Mutations in a helical minibinder against a cyanobacterial STAS-like protein

A tyrosine on a helix near the C-terminus presents its broad aromatic ring at the site studied here, on a STAS-like domain-containing protein from Cyanophyceae.

Target sequence: MLYKVYDITGKFATDCDSGQELYDLIYPQLEQGKSVELDFTDVGVFASAFFNYAIGQLLQHKIVVDQLNHLLTFKALSPMGHNVLKRVVDNAKQYYADPQSRQAVDTVLEEYAASL

The starting design is a minibinder of 68 residues in three helices: SRIEIKAMVNNIVKDIVGNVQREVLRRGGNLSPAEIRRIIEREVEKALRRYPHLRDLILEELKEYASR

All structures and binding outcomes described here come from computation rather than experiment. Each variant mutates the running best, which is initially the starting design.

Variant 1 combines R26Q in helix 1 with I36Y in helix 2 and ranks lower than the start. It removes a positive charge and replaces a branched aliphatic side chain with a larger ring. Neither design can be placed reliably on the target, so contacts cannot explain the decline.

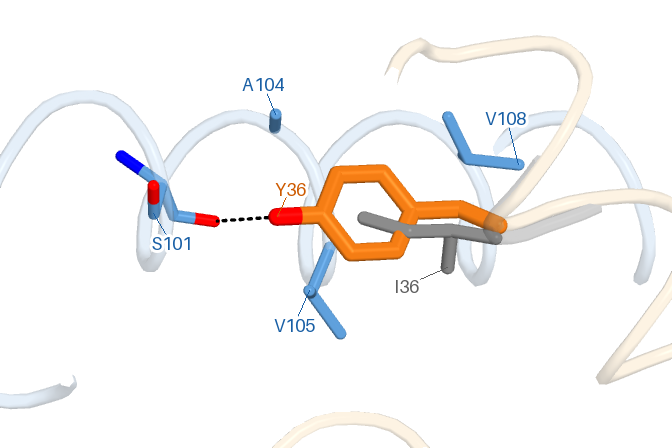
I36Y near target Ser101, Ala104, Val105 and Val108, with the old binder overlaid on the new pose, the old side chain gray, the new orange and target residues blue. Each close-up shows one of several predicted models, with close polar atoms joined by dashes; the text counts only contacts that most of the models share.

With I40K in helix 2 and L62G in helix 3, variant 2 underperforms in silico. Its placement is also uncertain, but exchanging two hydrophobic residues for a charged lysine and a flexible glycine could destabilize the helices.

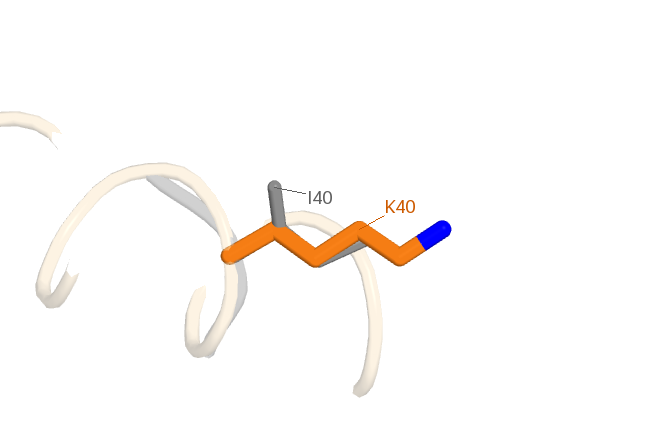
I40K, overlaid on the new pose, with no target residue near enough to draw.

Variant 3 pairs R22F in helix 1 with I36Y, and predicted binding is weaker. The two added aromatic rings yield no dependable interface to interpret.

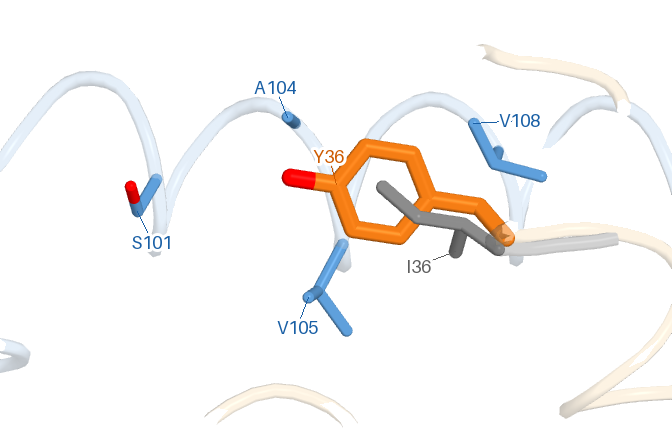
I36Y in overlay, beside target Ser101, Ala104, Val105 and Val108.

R22T and L62D make variant 4, which ranks worse. The binding mode stays undefined, although threonine and aspartate both generally suit helices less well than the residues they replace.

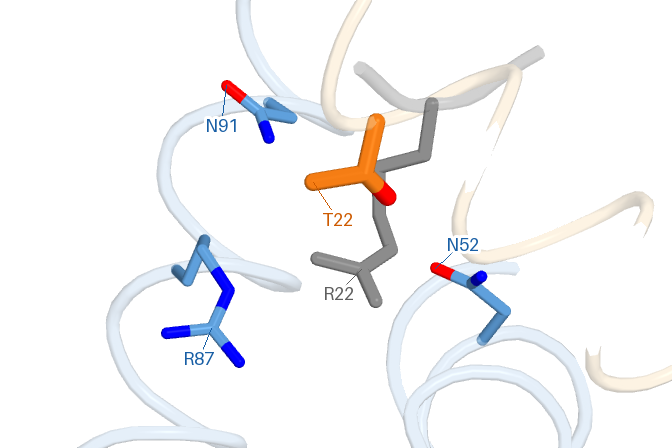
R22T in overlay, with target Asn52, Arg87 and Asn91.

Variant 5, carrying I36E in helix 2 and L59Y in helix 3, is predicted to bind worse and offers no trustworthy contacts. Replacing binder Ile36 with either a ring or a charge has now accompanied a decline, which may indicate a preference for aliphatic chemistry, though a second mutation is always present.

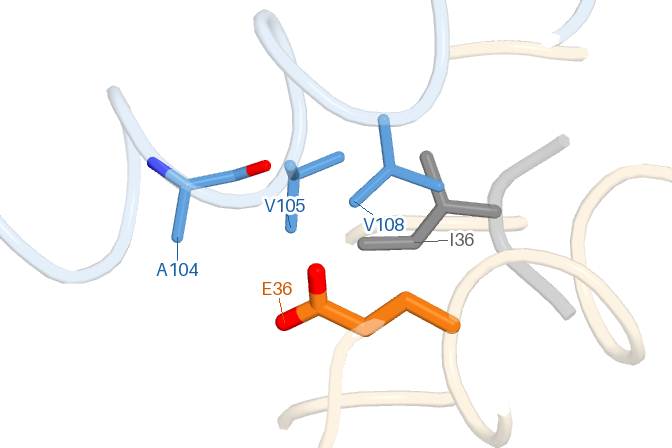
I36E beside target Ala104, Val105 and Val108.

The adjacent helix 1 mutations L25K and R26S leave variant 6 about level with the start. They shift a positive charge by one position and remove a leucine without settling how the binder docks, and neither is kept.

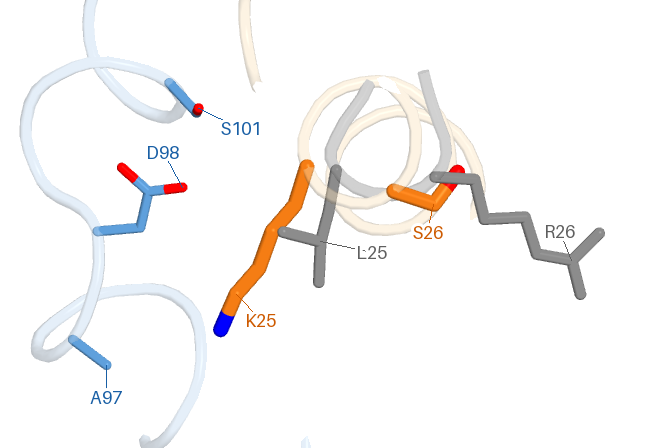
L25K and R26S in overlay, near target Ala97, Asp98 and Ser101.

Variant 7 joins R26Q to L62P and ranks lower. No contacts can be assigned, but proline lacks the backbone amide hydrogen that a helix uses. Glycine, aspartate and proline at binder position 62 all accompany declines, plausibly because each weakens helix 3.

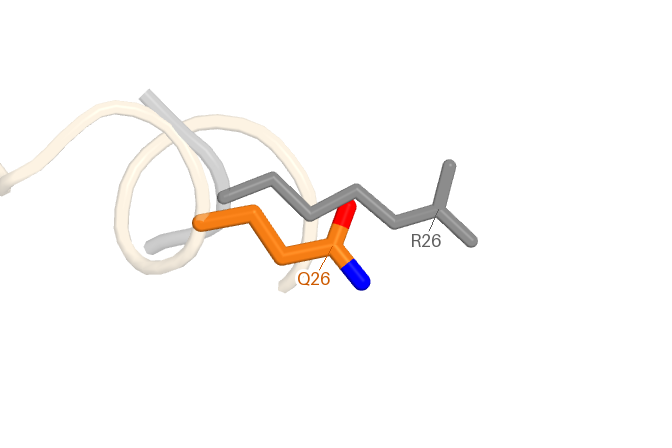
R26Q in overlay, with no target residue within drawing range.

For variant 8, with E45D in helix 2 and K63R in helix 3, predicted binding is essentially unchanged. Both mutations conserve charge, and the docking remains unresolved.

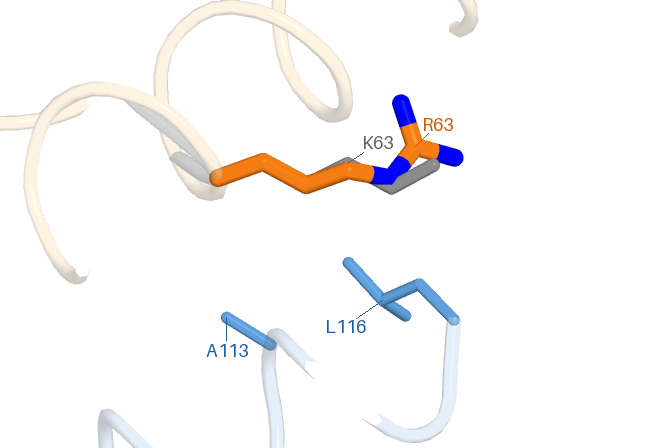
K63R in overlay, beside target Ala113 and Leu116.

Variant 9 introduces Q21L in helix 1 and Y65F in helix 3 and ranks about the same as the start. Removing an amide and a hydroxyl makes both positions more hydrophobic but does not define an interface.

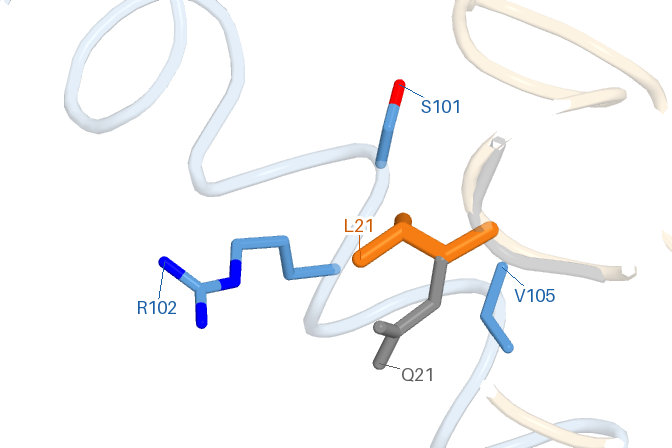
Q21L in overlay, with target Ser101, Arg102 and Val105.

I36Y and R37Y, neighbors in helix 2, give variant 10, which underperforms in silico. Its position on the target is too uncertain to show why. The starting design remains the running best.

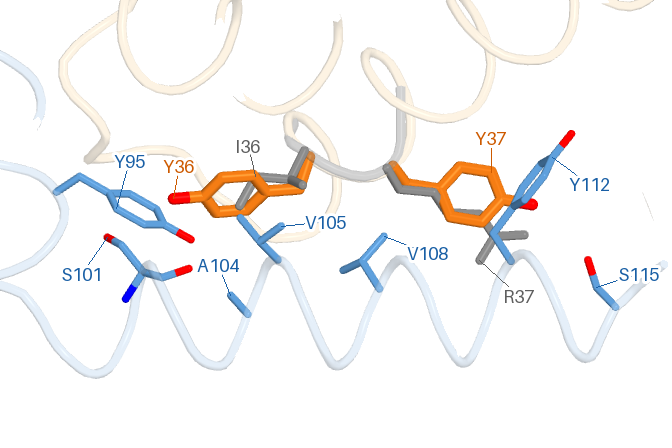
I36Y and R37Y in overlay, among target Tyr95, Ser101, Ala104, Val105, Val108, Tyr112 and Ser115.

N19D and Q21Y, both in helix 1, give variant 11, which outperforms the start in silico. The binder now adopts a well-defined pose. Its Tyr21 rests against target Tyr95 and Val105 and forms a hydrogen bond with target Asp106, while its Asp19 makes no consistent contact.

Tyrosine plausibly suits this patch because its ring covers nonpolar surface while its hydroxyl can reach a carboxylate, a combination that the leucine of variant 9 cannot offer. The contacts point to Q21Y, but its effect is not separated from that of N19D. Both are carried forward in the new running best.

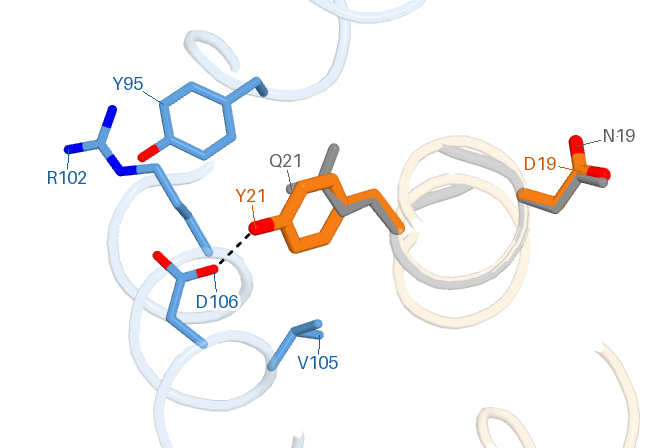
Q21Y and N19D in overlay, with target Tyr95, Arg102, Val105 and Asp106.

Variant 12 adds R2E and K14F in helix 1, and predicted binding is far stronger. Binder Lys14 touches only target Ser48, whereas Phe14 lies across target Ser48, Ala49 and Asn52. Binder position 2 has no lasting contact as either arginine or glutamate, and binder Val20 loses its contact with target Val105.

A flat, uncharged ring probably covers these small helical residues better than a flexible lysine, whose charge is costly to bury. An indirect contribution from R2E cannot be excluded. This variant, with both mutations, becomes the running best.

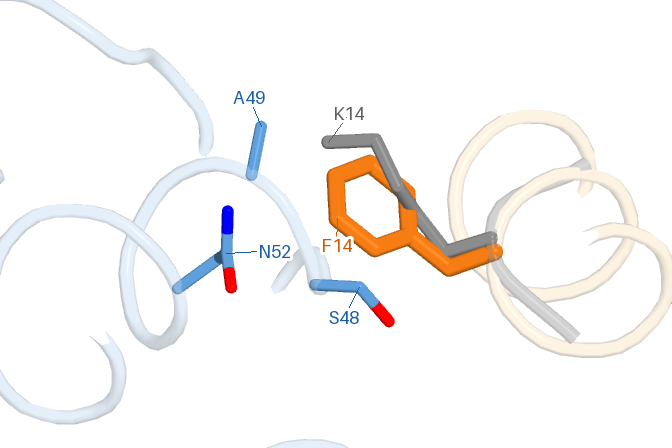
K14F beside target Ser48, Ala49 and Asn52.

Variant 13, with N10Q in helix 1 and K63R in helix 3, ranks far worse than the running best. Binder Asn10 sits against target Ala47 and hydrogen-bonds to the backbone of target Ser48 and Ala49. Gln10 keeps the packing but loses those bonds. At binder position 63, arginine retains the contact with target Leu116 and adds Ala113.

Other parts of helix 1 change as well. Binder Asn11 loses a hydrogen bond to target Ser48, binder Phe14 leaves target Ala49 for Val88 and Asn91, and binder Arg22 approaches the similarly charged target Arg87. The extra methylene of glutamine may misplace the amide and shift the helix. K63R seems the less likely cause given variant 8, although that comparison lacks a defined interface.

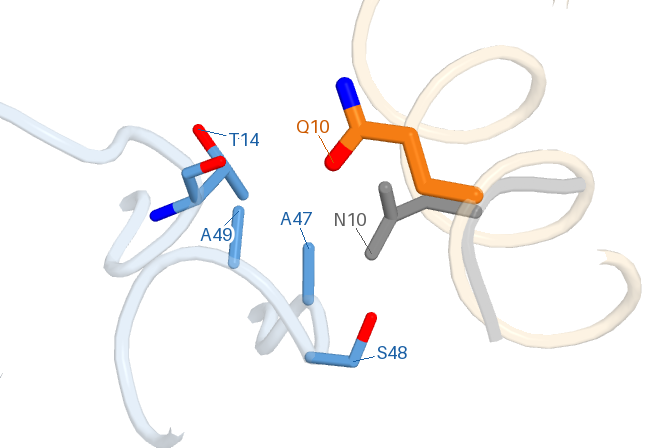
N10Q with target Thr14, Ala47, Ser48 and Ala49.

I3M in helix 1 and I40L in helix 2 put variant 14 roughly on a par with the running best. Binder Met3 contacts target Phe12, as isoleucine does. Binder Leu40 keeps the contacts with target Leu109 and Tyr112 but drops Val108. Both patches appear to tolerate a similar hydrophobic side chain, and neither mutation is adopted.

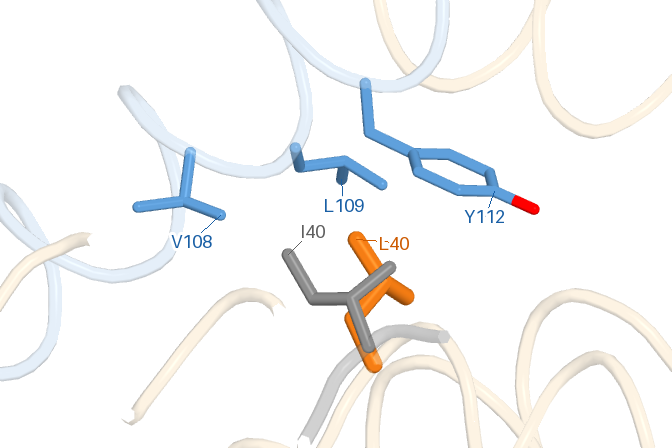
I40L beside target Val108, Leu109 and Tyr112.

Variant 15 carries D15A in helix 1 and K63E in helix 3, and its rank hardly moves. Binder Ala15 still lies against target Arg87 but cannot form the salt bridge made by aspartate. Binder Lys63 rests on target Leu116, whereas Glu63 only grazes target Ala113. The lost interactions may contribute little, as is common for salt bridges exposed to water, or the mutations may offset each other. The running best is unchanged.

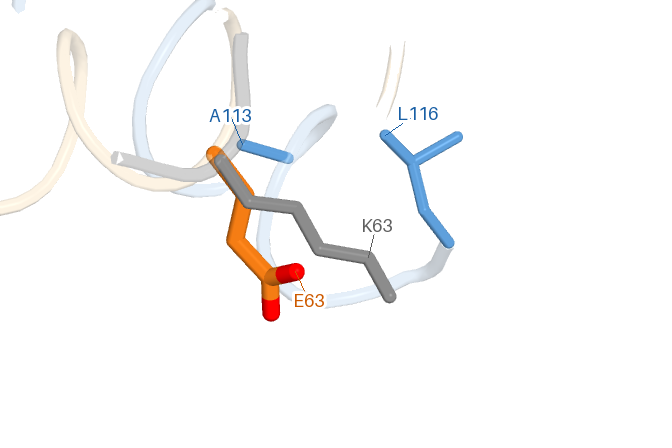
K63E near target Ala113 and Leu116.

With N10T in helix 1 and R37Q in helix 2, variant 16 is predicted to bind far worse. Binder Thr10 still touches target Ala47 but lacks the hydrogen bonds to the backbone of Ser48 and Ala49. Binder Arg37 lies along target Tyr112 and hydrogen-bonds to Ser115, while Gln37 merely brushes target Val108. Binder Phe14 again exchanges target Ala49 for Val88 and Asn91.

Either mutation could account for the decline. Still, the longer glutamine and the shorter, branched threonine lose the same bonds, which suggests that this backbone calls for the particular reach of asparagine.

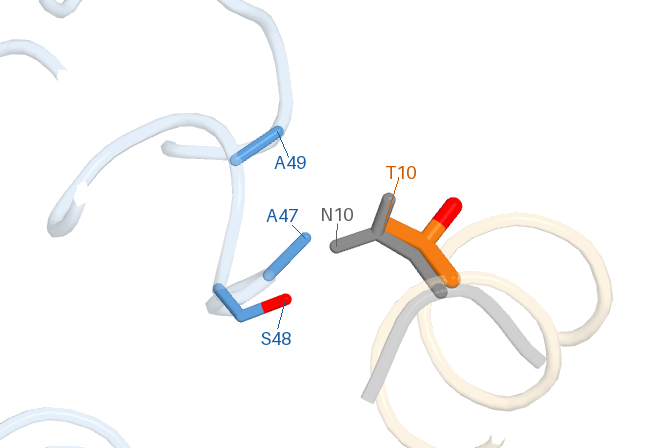
N10T beside target Ala47, Ser48 and Ala49.

The best design overall is variant 12, which carries R2E, K14F, N19D and Q21Y, ranks far higher than the start and has a confidently modelled interface.

Final sequence: SEIEIKAMVNNIVFDIVGDVYREVLRRGGNLSPAEIRRIIEREVEKALRRYPHLRDLILEELKEYASR

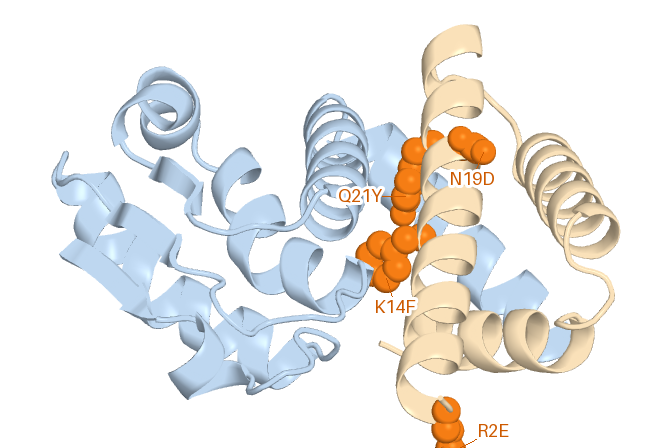
The whole final complex, with the target pale blue, the binder pale orange and side chains that differ from the start as orange spheres.

The predictions favor a binder that combines precise hydrogen bonding with aromatic packing along helix 1. Asparagines at binder positions 10 and 11 engage the target backbone between Phe46 and Ala49. Phenylalanine at position 14 covers target Ser48, Ala49 and Asn52, and tyrosine at position 21 meets target Tyr95, Arg102 and Val105 while bonding to Asp106.

The target's C-terminal helical surface mainly takes nonpolar partners. Binder Val17, Val24, Ile36, Ile40, Val44 and Leu62 together cover target Val105, Val108, Leu109 and Tyr112, and binder Arg37 adds packing on Tyr112 and a hydrogen bond to Ser115. Binder positions 3 and 40 appear to accept similar hydrophobic residues, and the original charges at 15 and 63 seem dispensable. Although every mutation is tested with a partner, the predictions argue against replacing binder Asn10 or Arg37, placing tyrosine or glutamate at position 36 or lysine at 40, and putting poor helix formers at 62.